The target is a DUF6924 domain-containing protein from Ceraceosorus.

Target sequence: MAPSPIFNLSAQDADKILSEIRSSGYIREVASDVPPEESGLWDVVHFVPDSFSPSAKLENQEAIIDHAVETLEKQEWDSTAIVVADERTAKDGSLLIYNVDSTQPKGKRLVGKLRAVPRSVIEVVCNLQVSNMDLKEYANCIKEGDVFDAGS

Starting nanobody (numbered sequentially, not by an antibody scheme): QVQLQESGGGLVQAGGSLRLSCAASGGSTFFLLMAWFRQAPGKAREFAAGISASGDKTDYEDSVKGRFTISRDNAKNTMYLQMNSLKPEDTAVYYCAAARFTLNGNPWVESEYKYWGKGTQVTVSS

The two are predicted to dock like this:
């Protein structure tokens, strides 16, 4: 399964963000018979190495999506789900998820977006990569505020 | 531990109605998919009706379309099956099932569901 990219536009430590994502109980539910690192889900999201970064700064939604679709897919990344740690991540820890249709032209690739707690990110990303379910399924189940949490 | 608890089964005459409920409790209760499966005497357990988290995607076995309506109330973590115009062939144990993920393109098959209730008996007399 090709990884979905995480873009860190926050002041938060990348290793801390990834550790929180990997605290997902979903990994245990899907692959209870192996260590989490061997589940195939441990690396379903990952930070983009500097060698794949563009020379221009990726500061807006469309630039991030277009980079993932036009560059990262050629380098064996999955652009269906894109995770962003942004300024809000530094404040409440939540992460932004884009659902993307790479078959569409520029400006029409965004299908939806969802803000989620880190431990719910792998679940959402996996379902986007292998399912025709969209982010509305998750957004419509938010009980309080605007951050999805599978565990509350 | 997640638990699913069915209620609302019983004995009803043909043409009658019943409403089944399935309440989810314990741990995380977000489920991408919930469904009712039924097992008639001497038969394999089969899909009856299913619903997605938002309620926007539903499906029904052909023999129950137009008579059964699935719904869910996410605030109460409860799924419902309204069964109208009941027939003797609807006699079965009805199982609530839930899933947090999809593995393939058909979400309405038994193998997609990891969480199951113990079932509730529905008996339709002629």
């Amino acid at each position: 399964m090709a990884p979905s990219p995480i873009f860190n536009l926050s002041a938060q430590d990348a290793d801390k963000i990834l550790s929180e994502i990997r605290s997902s109980g979903y990994i245990r539910e899907v692959a209870s018979d192996v260590p989490p690192e061997e589940s195939g889900l441990w690396d379903v999201v990952h930070f983009v190495p500097d060698s794949f970064s563009p020379s221009a700064k990726l500061e807006n939604q469309e630039a991030i999506i277009d980079h993932a679709v036009e560059t990262l897919e050629k380098q064996e990344w999955d652009s269906t789900a894109i995770v962003v740690a942004d300024e809000r991540t530094a404040k409440d820890g939540s992460l932004l998820i884009y659902n993307v249709d790479s078959t569409q032209p520029k400006g029409k690739r965004l299908v939806g977006k969802l803000r989620a707690v880190p431990r719910s990110v792998i679940e959402v990303v996996c379902n986007l990569q292998v399912s025709n379910m969209d982010l509305k399924e998750y957004a419509n189940c938010i009980k309080e505020g605007d951050v999805f949490d599978a565990g509350s | 531990q997640v638990q699913l608890q069915e209620s609302g089964g019983g004995l009803v005459q043909a043409g009658g109605s019943l409403r089944l409920s399935c309440a989810a409790s314990g741990g995380s209760t977000f489920f991408l998919l919930m469904a009712w499966f039924r097992q008639a005497p001497g038969k394999a357990r089969e899909f009856a009706a299913g619903i997605s988290a938002s309620g926007d995607k539903t499906d029904y076995e052909d023999s129950v379309k137009g008579r059964f309506t699935i719904s869910r109330d996410n605030a109460k973590n409860t799924m419902y099956l309204q069964m109208n115009s009941l027939k003797p062939e609807d006699t079965a144990v009805y199982y609530c099932a839930a899933a947090r993920f999809t593995l393939n393109g058909n979400p309405w098959v038994e193998s997609e569901y990891k969480y199951w209730g113990k079932g509730t008996q529905v008996t339709v007399s002629s």

Every structure and every effect on binding described here is predicted by computation, not measured.

Trial 1 changes the binder's Ser54 to Leu and Asp56 to Tyr, both in CDR2, and the modelled interaction gets weaker. The changes put bulkier, more hydrophobic side chains in place of small polar ones and remove a negative charge. Neither the starting design nor the variant can be placed reliably on the target, so contacts offer no explanation. The starting sequence remains the working design.

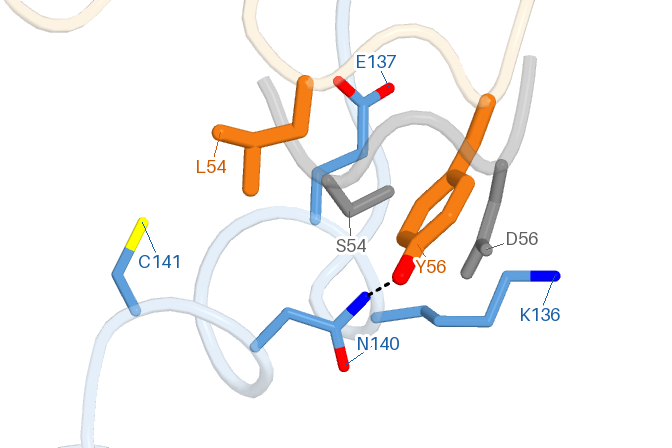
Ser54 to Leu and Asp56 to Tyr are shown with target Lys136, Glu137, Asn140 and Cys141, with old side chains in gray, new ones in orange and target residues in blue. In every panel, a dashed line is a polar contact in that particular model; the discussion ignores those that don't recur across predictions.

Trial 2 combines Phe30 to Met in CDR1 with Ser52 to Ile in CDR2, giving a weaker modelled interaction. An aromatic ring becomes a flexible chain, and a hydroxyl gives way to a branched hydrocarbon. The binder's position is uncertain before and after, so the loss cannot be traced to either change. Both are dropped.

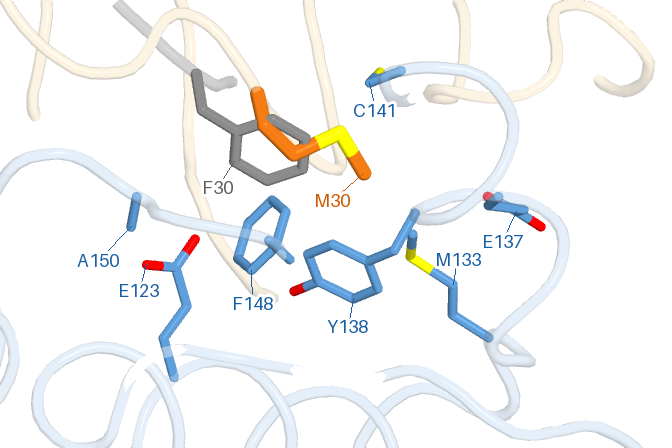
Phe30 to Met is shown with target residues including Glu137, Tyr138, Cys141 and Phe148.

In trial 3, the changes are Ser54 to Met in CDR2 and Phe101 to Tyr in CDR3. The modelled interaction weakens. The first change lengthens a side chain and makes it less polar, while the second adds a hydroxyl to a ring. There is still no dependable arrangement of the complex to interpret, and the working design stands.

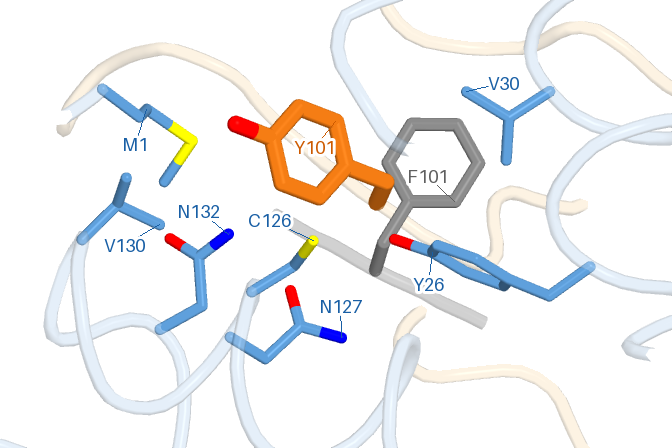
Phe101 to Tyr is shown with target residues including Tyr26, Val30, Cys126 and Asn127.

Trial 4 pairs Leu33 to Phe in CDR1 with Ser54 to Asn in CDR2, and the modelled interaction comes out weaker. The binder again finds no well-defined position, and neither change is kept. Leu, Met and Asn at binder position 54 have each been part of a losing variant, which may mean that serine suits the site, although each came with another change.

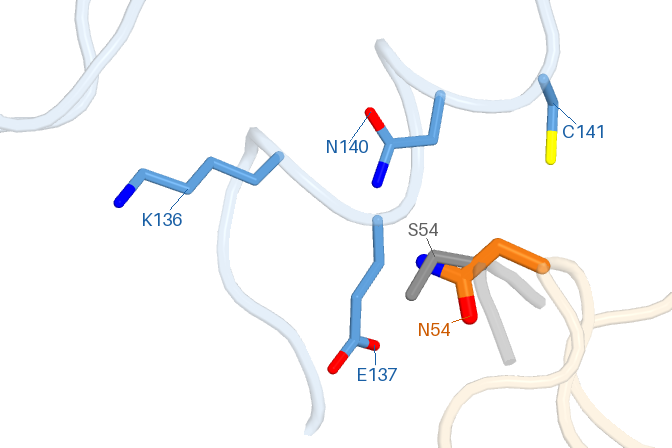
Ser54 to Asn is shown with target Lys136, Glu137, Asn140 and Cys141.

Trial 5 changes only Ser28 to Val in CDR1, leaving the modelled interaction about the same. Unlike the working design, this variant can be located on the target, where the valine just grazes target Ala150 and Ser152. So marginal a contact probably buries little hydrophobic surface. The change is not adopted.

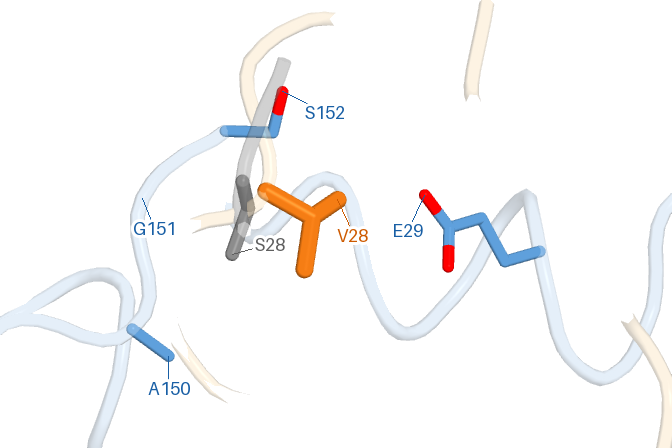
Ser28 to Val is shown with target Glu29, Ala150, Gly151 and Ser152.

With Phe30 to Ile in CDR1, trial 6 weakens the modelled interaction. Neither design has a trustworthy placement from which to read contacts. Because the change is made alone and preserves hydrophobic character, it suggests that the size or flat shape of the ring matters here. The working design keeps Phe30.

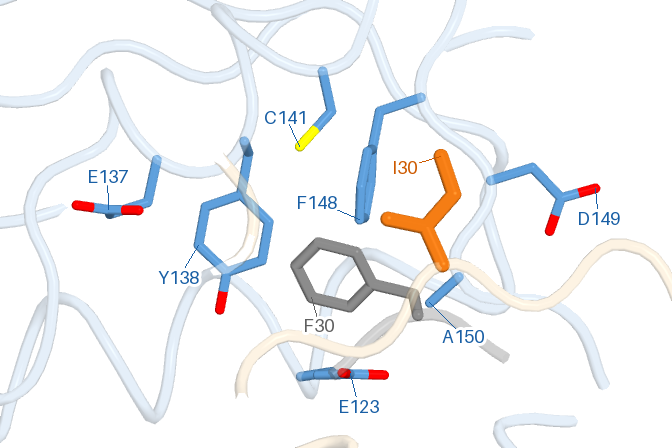
Phe30 to Ile is shown with target residues including Tyr138, Cys141, Phe148 and Ala150.

Trial 7 introduces Leu33 to Ile in CDR1 and Leu103 to Ser in CDR3, and the modelled interaction gets stronger. The previously ill-defined complex now takes a definite arrangement. Binder Ile33 lightly touches target Met133, and the backbone of binder Ser103 forms a hydrogen bond with target Asn132. A small polar residue may sit more comfortably than leucine beside that asparagine, but the bond does not use the serine hydroxyl, and the effects of the changes cannot be separated. Both enter the working design.

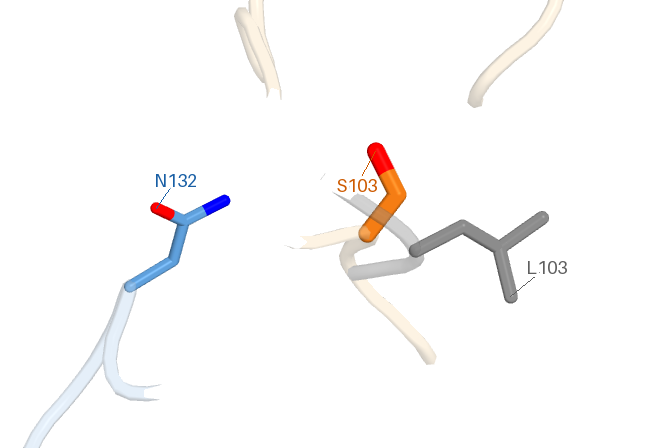
Leu103 to Ser is shown with target Asn132.

Trial 8 changes Lys57 to Thr in CDR2 and Phe101 to Tyr in CDR3. The modelled interaction is weaker than in the updated working design. There, binder Lys57 lies against target Met133 and hydrogen-bonds to the backbone of target Asn132, while binder Phe101 rests on target Tyr26, Cys126 and Asn127. The variant has no reliable placement. Threonine may be too short to stand in for lysine, or the tyrosine hydroxyl may fit poorly, which would also agree with trial 3. Both changes are discarded.

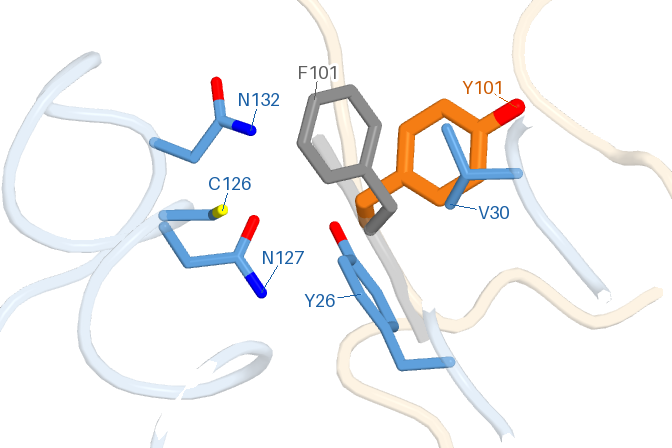
Phe101 to Tyr is shown with target Tyr26, Val30, Cys126, Asn127 and Asn132.

In trial 9, Leu32 to Tyr in CDR1 and Arg100 to Lys in CDR3 make the modelled interaction much weaker. Binder Leu32 had nestled among target Asn127, Met133, Glu137 and Tyr138. Binder Arg100 had formed salt bridges with target Glu29 and Glu123, a hydrogen bond with target Ser152 and, through its backbone, another with target Asn127. After the changes, the binder's position becomes uncertain. Tyrosine may be too large for the leucine's space, and lysine, though still positive, lacks the broad guanidinium group that helps arginine span separate carboxylates. Either could account for the loss, and neither is kept.

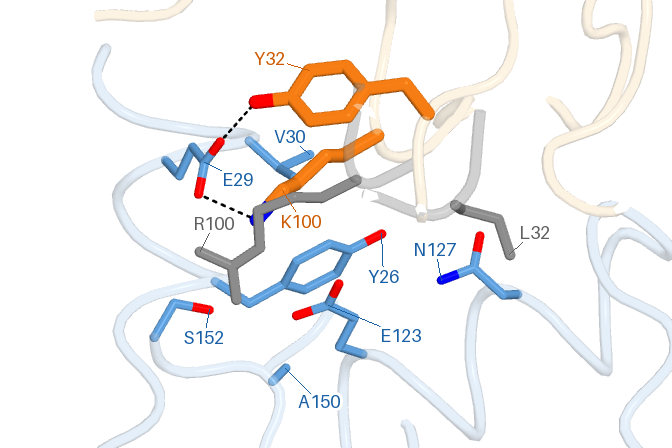
Arg100 to Lys and Leu32 to Tyr are shown with target residues including Tyr26, Glu29, Glu123 and Asn127.

Trial 10 combines Ser28 to Val in CDR1 with Phe101 to Thr in CDR3, and the modelled interaction strengthens. Binder Thr101 gives up the ring's contact with target Cys126, but still packs against target Tyr26 and Asn127 and adds a hydrogen bond to that tyrosine. Binder Val28 loses the serine's hydrogen bond to the backbone of target Ala150 and only brushes target Ala150 and Ser152. Its neighbors, however, gain hydrogen bonds: binder Gly27 pairs backbone to backbone with target Ser152, and binder Thr29 does so with target Ala150 while also bonding to the backbone of target Asp149. Binder Arg100 loses its bond to target Ser152.

CDR1 thus appears to align better with the target's C-terminal segment. The valine alone made little difference in trial 5, but that was in another background, so the threonine cannot take sole credit. Both changes are carried forward.

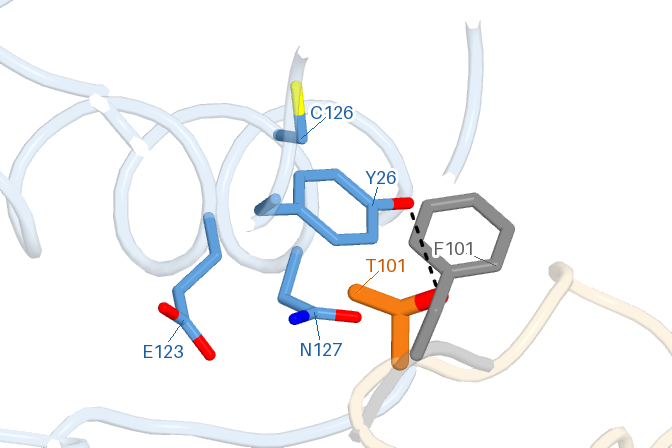
Phe101 to Thr is shown with target Tyr26, Glu123, Cys126 and Asn127.

Trial 11 changes Phe30 to His in CDR1, giving a stronger modelled interaction. The phenylalanine had packed against target Glu137, Tyr138, Cys141, Phe148 and Ala150. Histidine exchanges the packing against Glu137 for a hydrogen bond to its backbone and preserves the rest. Nearby, binder Asp56 gains packing against target Lys136, while binder Ser54 loses its packing against target Asn140. Together with the result for isoleucine, this suggests a site that favors a flat ring, especially one able to hydrogen-bond. His30 joins the working design.

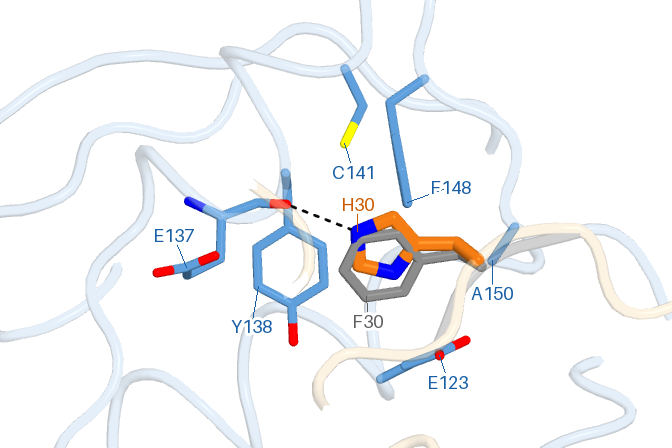
Phe30 to His is shown with target residues including Glu137, Tyr138, Cys141 and Phe148.

Trial 12 makes the changes Val28 to Ile in CDR1 and Thr102 to Phe in CDR3. The modelled interaction gets weaker. Binder Ile28 remains peripheral, skimming target Glu29, Ala150 and Ser152. Binder Thr102 had hydrogen-bonded to target Ser131 and, through its backbone, to target Asn127. Phenylalanine loses these bonds, stays against target Met133, and instead meets target Asn132 through packing and a backbone hydrogen bond. Binder Pro107 no longer packs against target Met133, although binder Arg100 gains packing against target Glu123 and a bond to the backbone of target Gly151. The ring may shift CDR3 into a poorer fit, but its effect is not isolated. Neither change is retained.

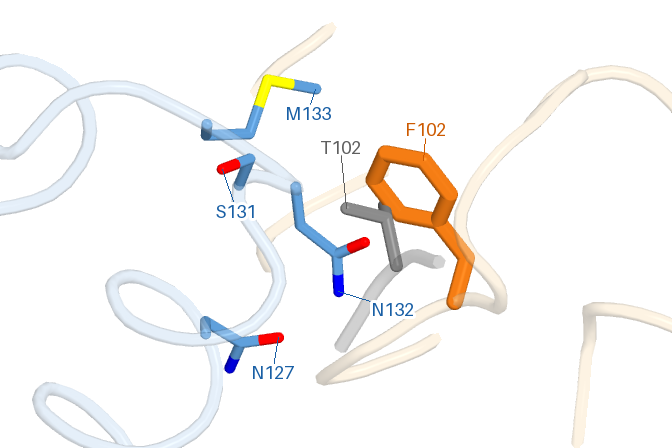
Thr102 to Phe is shown with target Asn127, Ser131, Asn132 and Met133.

Trial 13 pairs Leu32 to Gln in CDR1 with Asn104 to Phe in CDR3, and the modelled interaction weakens sharply. Binder Leu32 had been well packed beside target Met133 and Tyr138, whereas binder Asn104 had made only glancing contact with target Val130, Ser131 and Asn132. The variant cannot be placed with confidence. Burying a polar amide in the leucine's site is a plausible cost, and trial 9 is also consistent with a need for leucine, though the added phenylalanine may contribute. The working design is unchanged.

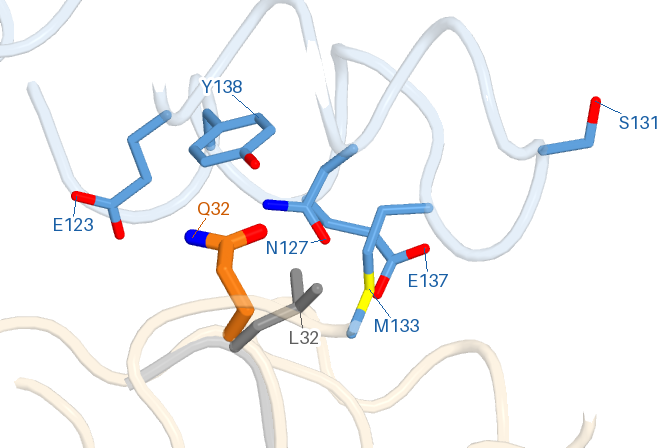
Leu32 to Gln is shown with target residues including Asn127, Met133, Glu137 and Tyr138.

In trial 14, the sole change is Asn106 to Gly in CDR3, and the modelled interaction becomes much weaker. Neither residue makes a persistent contact with the target, and binder Thr102 and Ser103 even gain contacts with target Asn132, so the contacts do not explain the result. One possibility is that asparagine supports the loop's shape and glycine leaves it too flexible. The binder keeps Asn106.

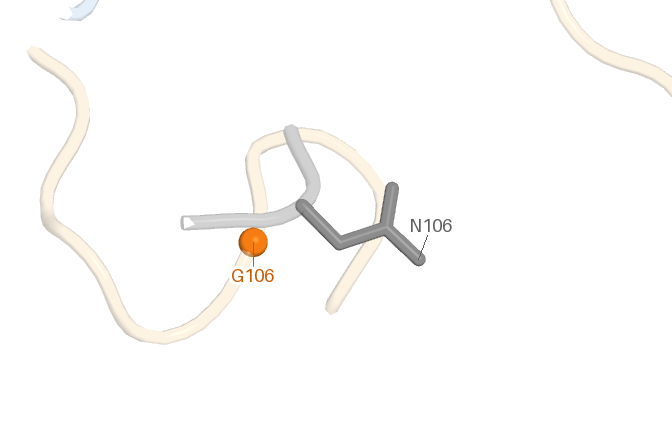
Asn106 to Gly is shown with no target residue near enough to draw.

Trial 15 changes Asp56 to Arg in CDR2 and Gly105 to Arg in CDR3, with a far weaker modelled interaction as the result. In the working design, binder Asp56 packs against target Lys136 and forms a salt bridge with it, and the backbone of binder Gly105 hydrogen-bonds to target Asn132. The variant has no clear position on the target. Reversing the charge beside the lysine probably replaces attraction with repulsion, and a long side chain in place of glycine may crowd or distort CDR3. Their shares of the loss are unknown, and both are dropped.

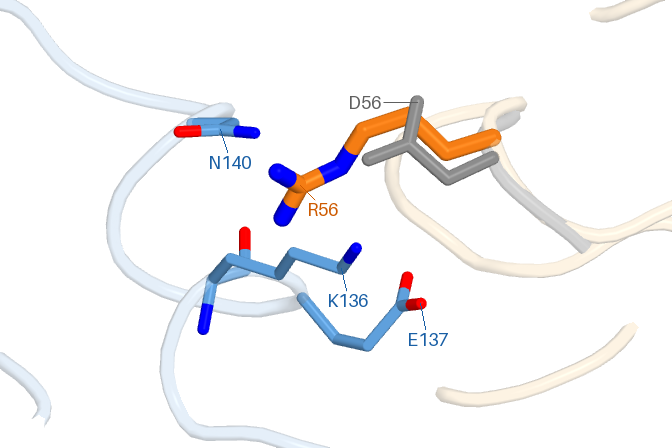
Asp56 to Arg is shown with target Lys136, Glu137 and Asn140, with the variant superimposed on the earlier design's pose.

Trial 16 combines Val28 to Ser in CDR1 with Gly105 to Tyr in CDR3. The modelled interaction weakens greatly, and the binder's placement is no longer reliable. Binder Val28 had only light contact with target Ala150 and Ser152, while binder Gly105 had supplied a backbone bond to target Asn132. As in trial 15, replacing the glycine accompanies a large loss, suggesting that the loop needs its small size or backbone freedom. Restoring serine could also undo the CDR1 alignment seen in trial 10. Neither change is kept.

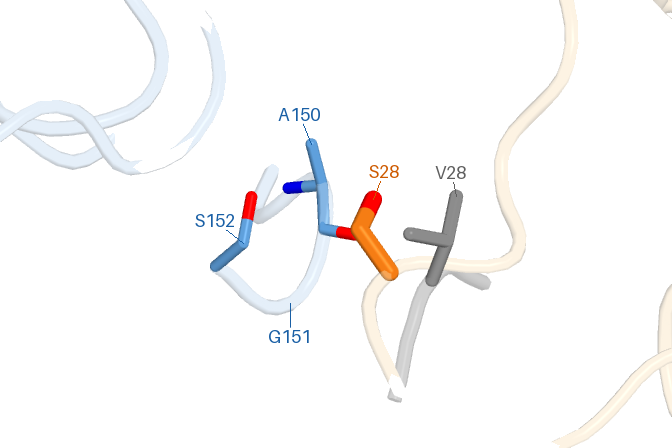
Val28 to Ser is shown with target Ala150, Gly151 and Ser152.

The best design overall is the working design from trial 11, which carries Ser28 to Val, Phe30 to His, Leu33 to Ile, Phe101 to Thr and Leu103 to Ser. Its modelled interaction is much stronger than that of the starting design, and its interface is predicted with moderate confidence.

Final sequence: QVQLQESGGGLVQAGGSLRLSCAASGGVTHFLIMAWFRQAPGKAREFAAGISASGDKTDYEDSVKGRFTISRDNAKNTMYLQMNSLKPEDTAVYYCAAARTTSNGNPWVESEYKYWGKGTQVTVSS

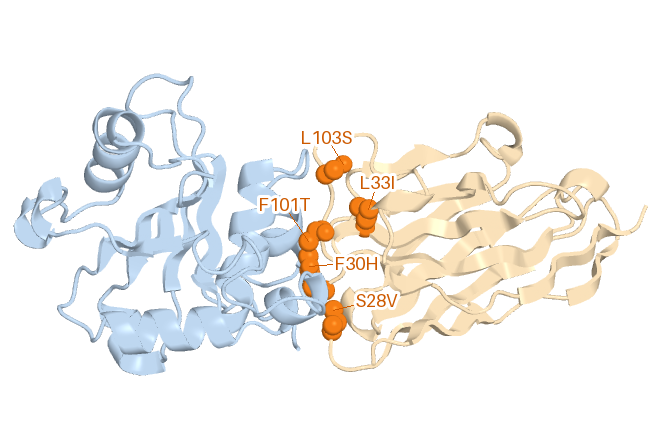
The whole final complex is shown with the target in pale blue, the binder in pale orange and the side chains that differ from the start as orange spheres.

Against this target, the predictions favor a CDR1 in which binder Gly27 and Thr29 hydrogen-bond to the backbone of the target's C-terminal segment. Binder position 30 does best with a flat, hydrogen-bonding ring that packs against target Tyr138, Cys141 and Phe148 and reaches the backbone of target Glu137, a preference supported by single changes. Binder position 32 appears to need a leucine-sized hydrophobic side chain beside target Met133 and Tyr138. The binder's Val28, Ile33 and Ser103 belong to favorable pairs of changes, but their individual value is unresolved.

In CDR2, the modelled interface uses small residues at positions 52 to 54 to hydrogen-bond with target Glu137, an acidic residue at 56 opposite target Lys136, and the long chain of Lys57 against target Met133. In CDR3, it favors arginine at 100 between target Glu29 and Glu123, and compact hydroxyl-bearing residues at 101 and 102 against target Tyr26, Asn127 and Ser131. Binder Gly105 and Pro107 meet target Asn132 and Met133, respectively, and binder Lys114 and Tyr115 engage target Glu29.

The predictions argue against isoleucine at binder position 30 and glycine at 106, even though the latter has no lasting contact with the target. Less certainly, because the changes came in pairs, they also disfavor replacing the binder's Leu32, Ser54 or Arg100, reversing the charge at 56, and placing bulky side chains at 101, 102 or 105.